Shaping a helical minibinder against HypC

A leucine in a surface loop marks the binding site studied here on HypC, a hydrogenase maturation factor from Rhizobium leguminosarum bv. viciae. An aspartate lies two residues along, and neighboring strands add a largely nonpolar surface.

The target sequence was: MCLAIPVQVKELLPDNMAKVTLDGVSKIVSTALVDDVKVGDYVVLHVGYALAKIDPEEAERTLALIRERAMGDAA

The starting binder, 93 residues long, was: FYILNELLRLRRESSSIEARRMYKYLFIFVLILEDRGFSISDEQVREIARVIRKGEIRNFEDFRRVILEQPGLPDYVKESILRLIKYFVRLDQ

In silico complex, binder last:
Amino acid sequence: MCLAIPVQVKELLPDNMAKVTLDGVSKIVSTALVDDVKVGDYVVLHVGYALAKIDPEEAERTLALIRERAMGDAA
Amino acid sequence: FYILNELLRLRRESSSIEARRMYKYLFIFVLILEDRGFSISDEQVREIARVIRKGEIRNFEDFRRVILEQPGLPDYVKESILRLIKYFVRLDQ
């Protein structure tokens, strides 16, 4: 049940940290695993870490899948 | 906790693009494994890290083989996490 959640980078912070947002909710996460992160990039997030960059179309597909599964139809 | 920081250090210090990717995937494996309530010893992780440093894990298929060879973890857990890592491999291309 461990899906990586796409979020958008809003601000780069010192020490390989970034402020990211999804649906108006912000949090601070580590970017230590992903090279060359820029403001505006989408990343997939797990347990406080950005795991990879993802293009906007792939981010939307992933979010659609996450929202579909939030309806409780996982087996 | 210390082992995850050690993997970040090893990744940062490595000049090999393949090794940097493999340290990343090892980090992700440990992170997700522990988030799911399983554990792997720090020494097992360090042994895998030594294999990466030697250049003996160069792609996802090598990584998968080494992870599946690790004792003490159910195959279904290892396979589940490896499927997620394969997705990240594709994103990193």

All structures and outcomes below were computed from predicted interfaces, and none was measured.

In the starting model, that leucine, target L33, was surrounded by binder L8 and R11 from helix 1 and K24 and F27 from helix 2. Binder R11 and R20 formed salt bridges with target D35. The rest of helix 2 lay across target H46, V47, Y49 and L51, while helix 5 reached from target C2 and A4 to A52 and I54. Each candidate was made from the best design so far, the incumbent, and compared with it.

Taken together, R11→M/R12→H/F88→T appeared to favor binding in the prediction. In helix 1, methionine still rested against target L33 but gave up arginine's salt bridge and backbone hydrogen bonds, while H12 gained a hydrogen bond to the backbone of target A32. In helix 5, the small T88 kept target L51 and lost A4 and V44. Binder I28 also reached target L33. No single mutation could be credited, and all three were carried forward.

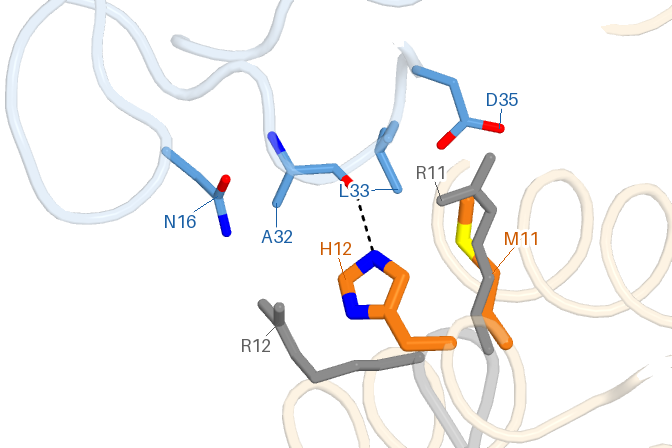
R11→M and R12→H beside target N16, A32, L33 and D35, with old side chains gray, new ones orange and target residues blue. Throughout, dashed lines are the polar contacts of just the one model drawn; the description keeps to bonds found in a majority of the models.

When R20→K/K24→I/S80→Q was introduced, the predicted complex was far weaker. Binder R20 had paired with target D35, K24 had lain against target L33 while bonding to the L51 backbone, and S80 in helix 5 had grazed target C2. The candidate could not be placed reliably and was dropped. An isoleucine side chain cannot donate lysine's hydrogen bond, which offers one possible explanation.

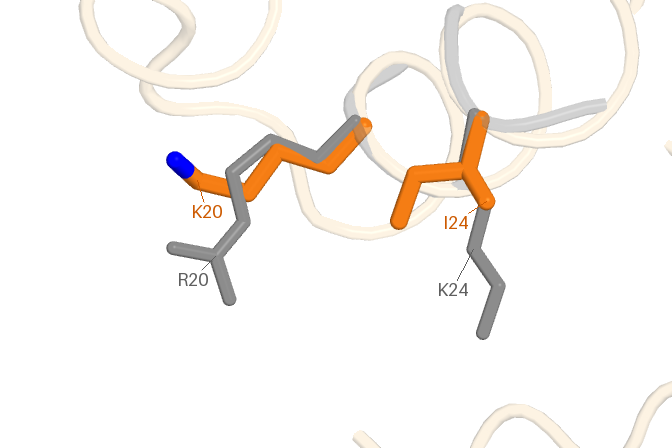
K24→I and R20→K, with the old binder superimposed on the new pose.

As for M11→R, the binder was predicted to bind about as well as before. Arginine recovered the salt bridge to target D35 and the hydrogen bonds to the A32 and L33 backbone, while binder L84 shifted from target C2 to M1. The cost of stripping water from charged groups may have offset the added bonds. The incumbent kept M11.

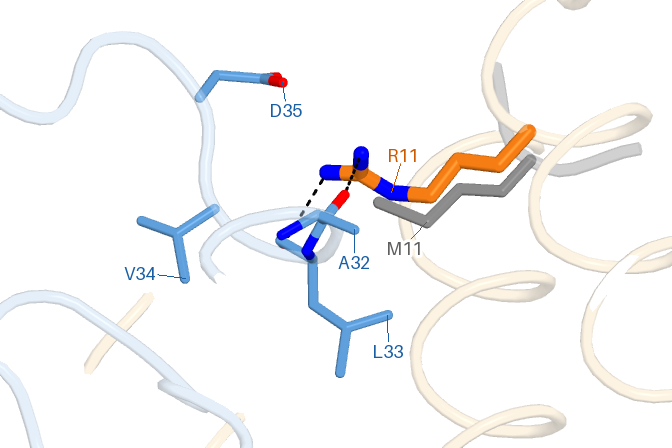
M11→R beside target A32, L33, V34 and D35.

With L31→Y/S80→F/I81→M/L91→Y, the modelled complex was far less stable and had no dependable arrangement. Binder L31 had fitted against target V47 and Y49, and binder L91 against target V44, A52 and I54, whereas S80 and I81 had made little or no contact. Tyrosine may have been too bulky for either leucine's place, but the mutations were not separated, and none was retained.

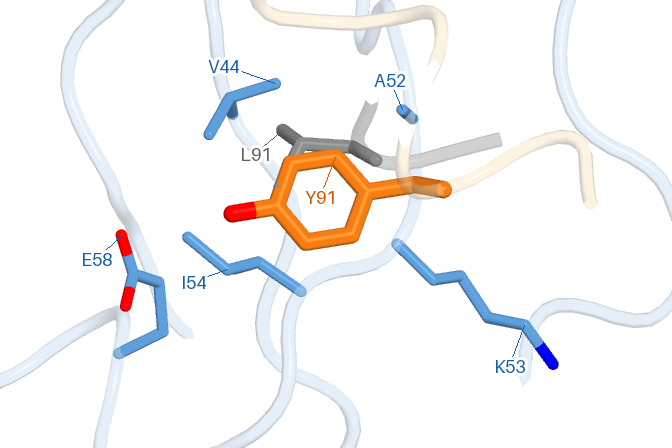
L91→Y among target V44, A52, K53, I54 and E58.

Next, Y87→R in helix 5 was examined, and predicted binding was essentially unaffected. The tyrosine had only brushed target A4, V44, I54, E58 and T62. Arginine made a hydrogen bond to the backbone of target C2, apparently an even trade at a loosely engaged position. Y87 stayed.

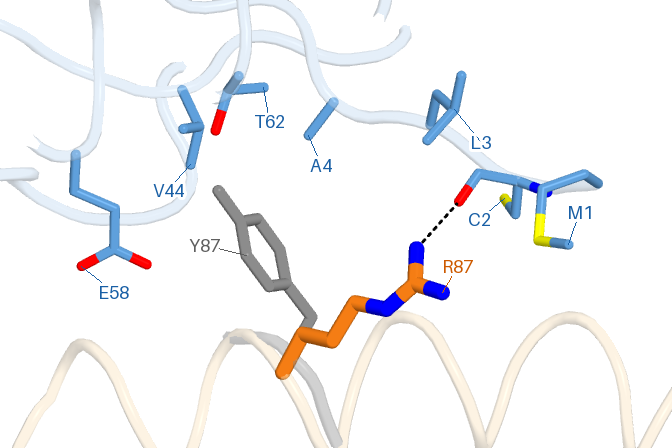
Y87→R with target M1, C2, L3, A4, V44, E58 and T62.

The K24→L/L31→R/T88→F/L91→V candidate was predicted to associate far less readily than the incumbent. It removed the amino group that bonded to the target L51 backbone, put a charge where leucine had met target V47 and Y49, enlarged residue 88 and shortened residue 91. Without a trustworthy model of the complex, the cause remained open. The incumbent stood.

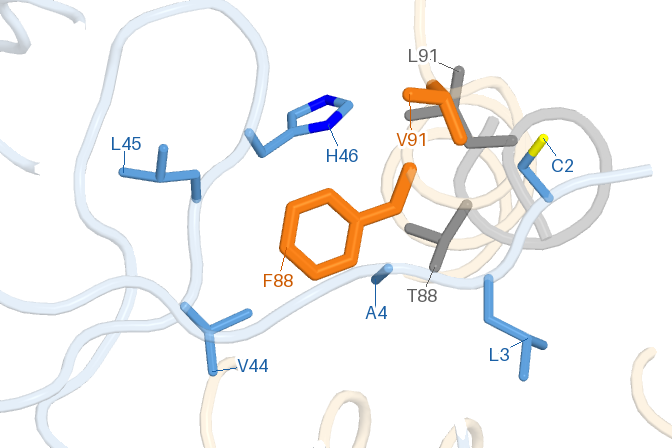
T88→F and L91→V near target C2, L3, A4, V44, L45 and H46, with the old binder superimposed on the new pose.

Taken as a set, K24→L/S80→Y/D92→F appeared to disfavor binding strongly in the prediction, and no convincing placement emerged. Binder S80 and D92 had been marginal contacts, near target C2 and target L51 and A52 respectively. The result again suggested that position 24 needs both lysine's nonpolar stem and its polar tip, although the new aromatic rings might also have interfered. The set was discarded.

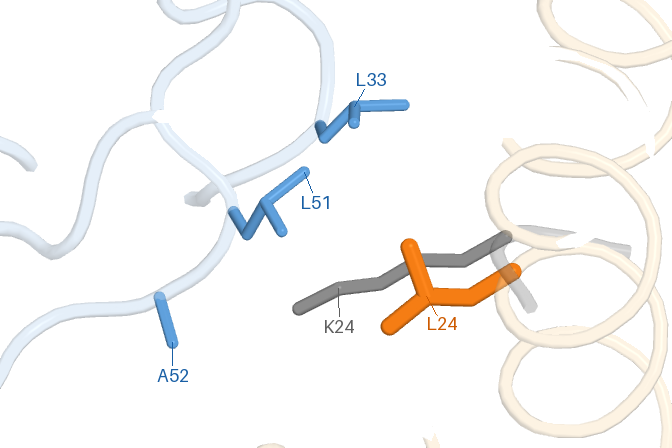
K24→L beside target L33, L51 and A52.

When L31→R/D35→I/R83→V was introduced into the binder, the computed complex was far weaker. R31 only skimmed target V47 and Y49, where leucine had packed. I35 kept the contact with target V47 and V83 gained one with target M1, but binder I28, L84 and T88 lost their respective contacts with target L33, C2 and L51. A charged side chain probably suited the nonpolar patch under position 31 poorly. The incumbent was unchanged.

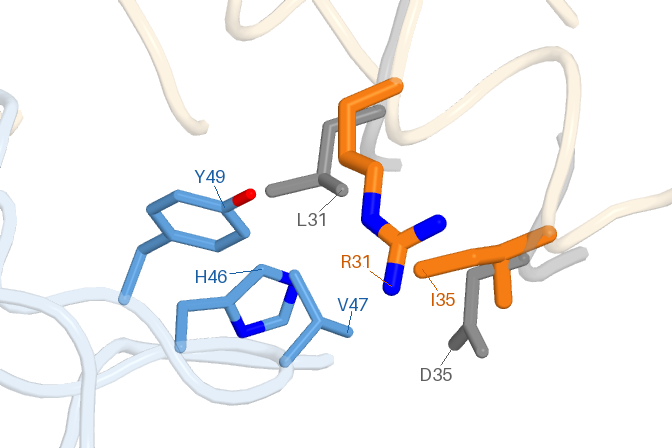
Binder L31→R and D35→I against target H46, V47 and Y49.

As for D35→K in helix 2, the binder ended up with slightly better predicted binding. Both side chains rested on target V47, and binder K24 added a hydrogen bond to the target L33 backbone. That bond had also appeared with the neutral M11→R and Y87→R, so the contacts did not clearly explain the gain. K35 was carried forward.

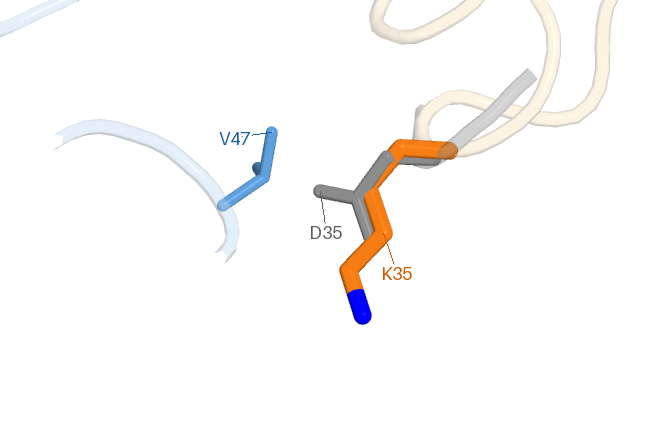
Binder D35→K beside target V47.

Once the binder acquired M11→R/K35→D/T88→I, the modelled complex was about as stable as before. R11 regained its polar bonds to the target loop, and I88 reached target A52 as well as L51. In exchange, binder H12 and K24 lost their hydrogen bonds to that loop, and binder I28 left target L33. Gains and losses seemed to cancel, and the incumbent remained.

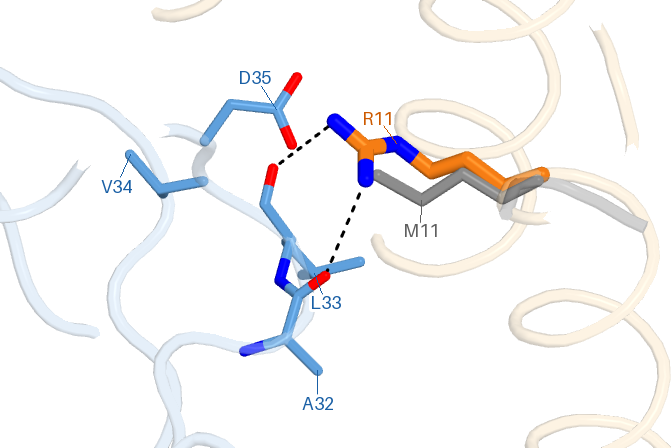
M11→R with target A32, L33, V34 and D35.

R83→N in helix 5 was then examined, and it left predicted binding about the same. Neither side chain made a lasting contact with the target, which probably explains the indifference. R83 was kept.

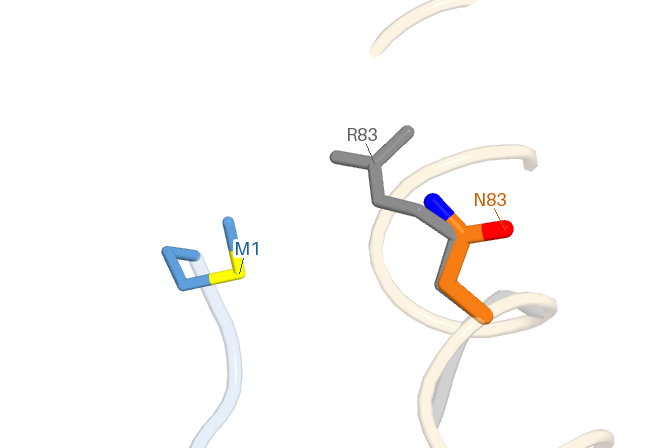
R83→N with target M1.

The M11→R/I32→T/R36→M/T88→I candidate was predicted to associate more readily than the incumbent. The contact exchanges seen earlier with R11 and I88 recurred. In helix 2, T32 replaced nonpolar packing against target H46 with a hydrogen bond, while M36 stayed at the fringe near target C2. A hydroxyl is a natural partner for a histidine ring nitrogen, making T32 a plausible contributor, although it was never tested alone. All four mutations entered the incumbent.

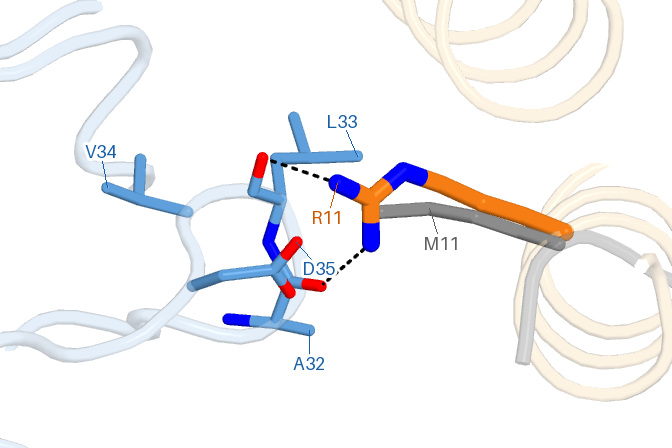
M11→R next to target A32, L33, V34 and D35.

Taken on its own, L84→V appeared to disfavor binding in the prediction. From helix 5, leucine had spanned target C2, H46 and L51, but valine merely grazed target M1. Binder R90 also lost its salt bridge to target E58, and binder L91 its contact with target I54. Valine, shorter by one carbon and less suited to a helix, probably could not fill the space. L84 was retained.

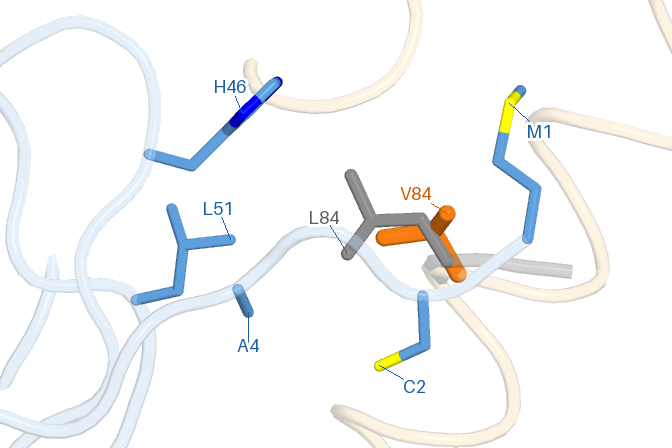
L84→V among target M1, C2, A4, H46 and L51.

When L8→E/H12→R/K35→D/R53→A was introduced, the predicted complex was scarcely different in strength. Binder E8 still lay against target A32, and binder D35 against target V47, while positions 12 and 53 made no steady contact before or after. These positions seemed tolerant of changes in charge, at least in combination. The incumbent was kept.

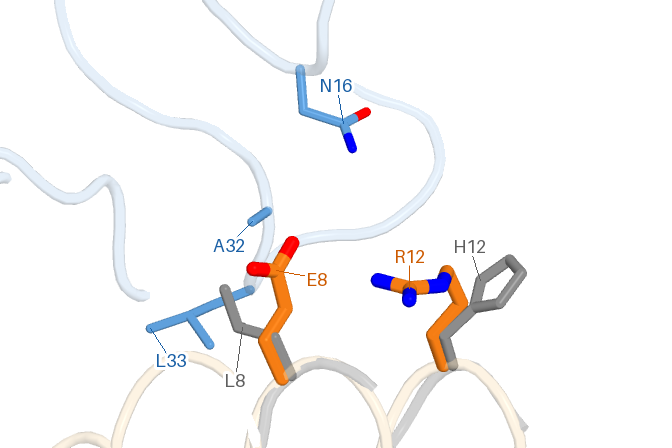
L8→E and H12→R near target N16, A32 and L33.

The best design overall therefore differed from the start by R12→H/I32→T/D35→K/R36→M/F88→I. It was predicted to bind far better than the starting binder, with a confidently modelled interface.

Its sequence was: FYILNELLRLRHESSSIEARRMYKYLFIFVLTLEKMGFSISDEQVREIARVIRKGEIRNFEDFRRVILEQPGLPDYVKESILRLIKYIVRLDQ

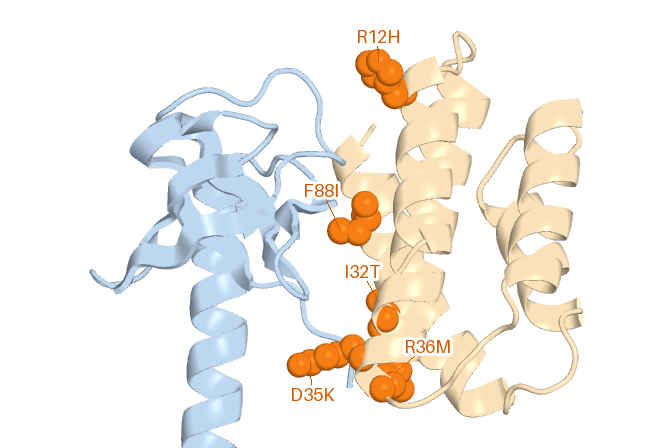
The final complex, with the target pale blue, the binder pale orange and side chains that differ from the start as orange spheres.

For this target, the predictions favor a nonpolar center with well-placed polar partners. Binder F27, I28 and L31 cover target L33, V47, Y49 and L51, while binder L84, I88 and L91 extend the packing across target C2, V44, H46, A52 and I54. The case for leucine at 84 is the most direct, because it rests on a single mutation. The favored polar residues are lysine at 24 for the target L51 backbone and, tentatively, threonine at 32 for target H46. Arginines at 20 and 90 meet target D35 and E58. Position 11 accepts arginine or methionine, lysine has at most a slight edge at 35, and positions 83 and 87 allow some freedom.

The predictions argue against shortening binder L84. Less certainly, since the changes came in groups, they also argue against a purely nonpolar side chain at 24, arginine or tyrosine at 31, a larger residue at 80, and tyrosine or valine at 91.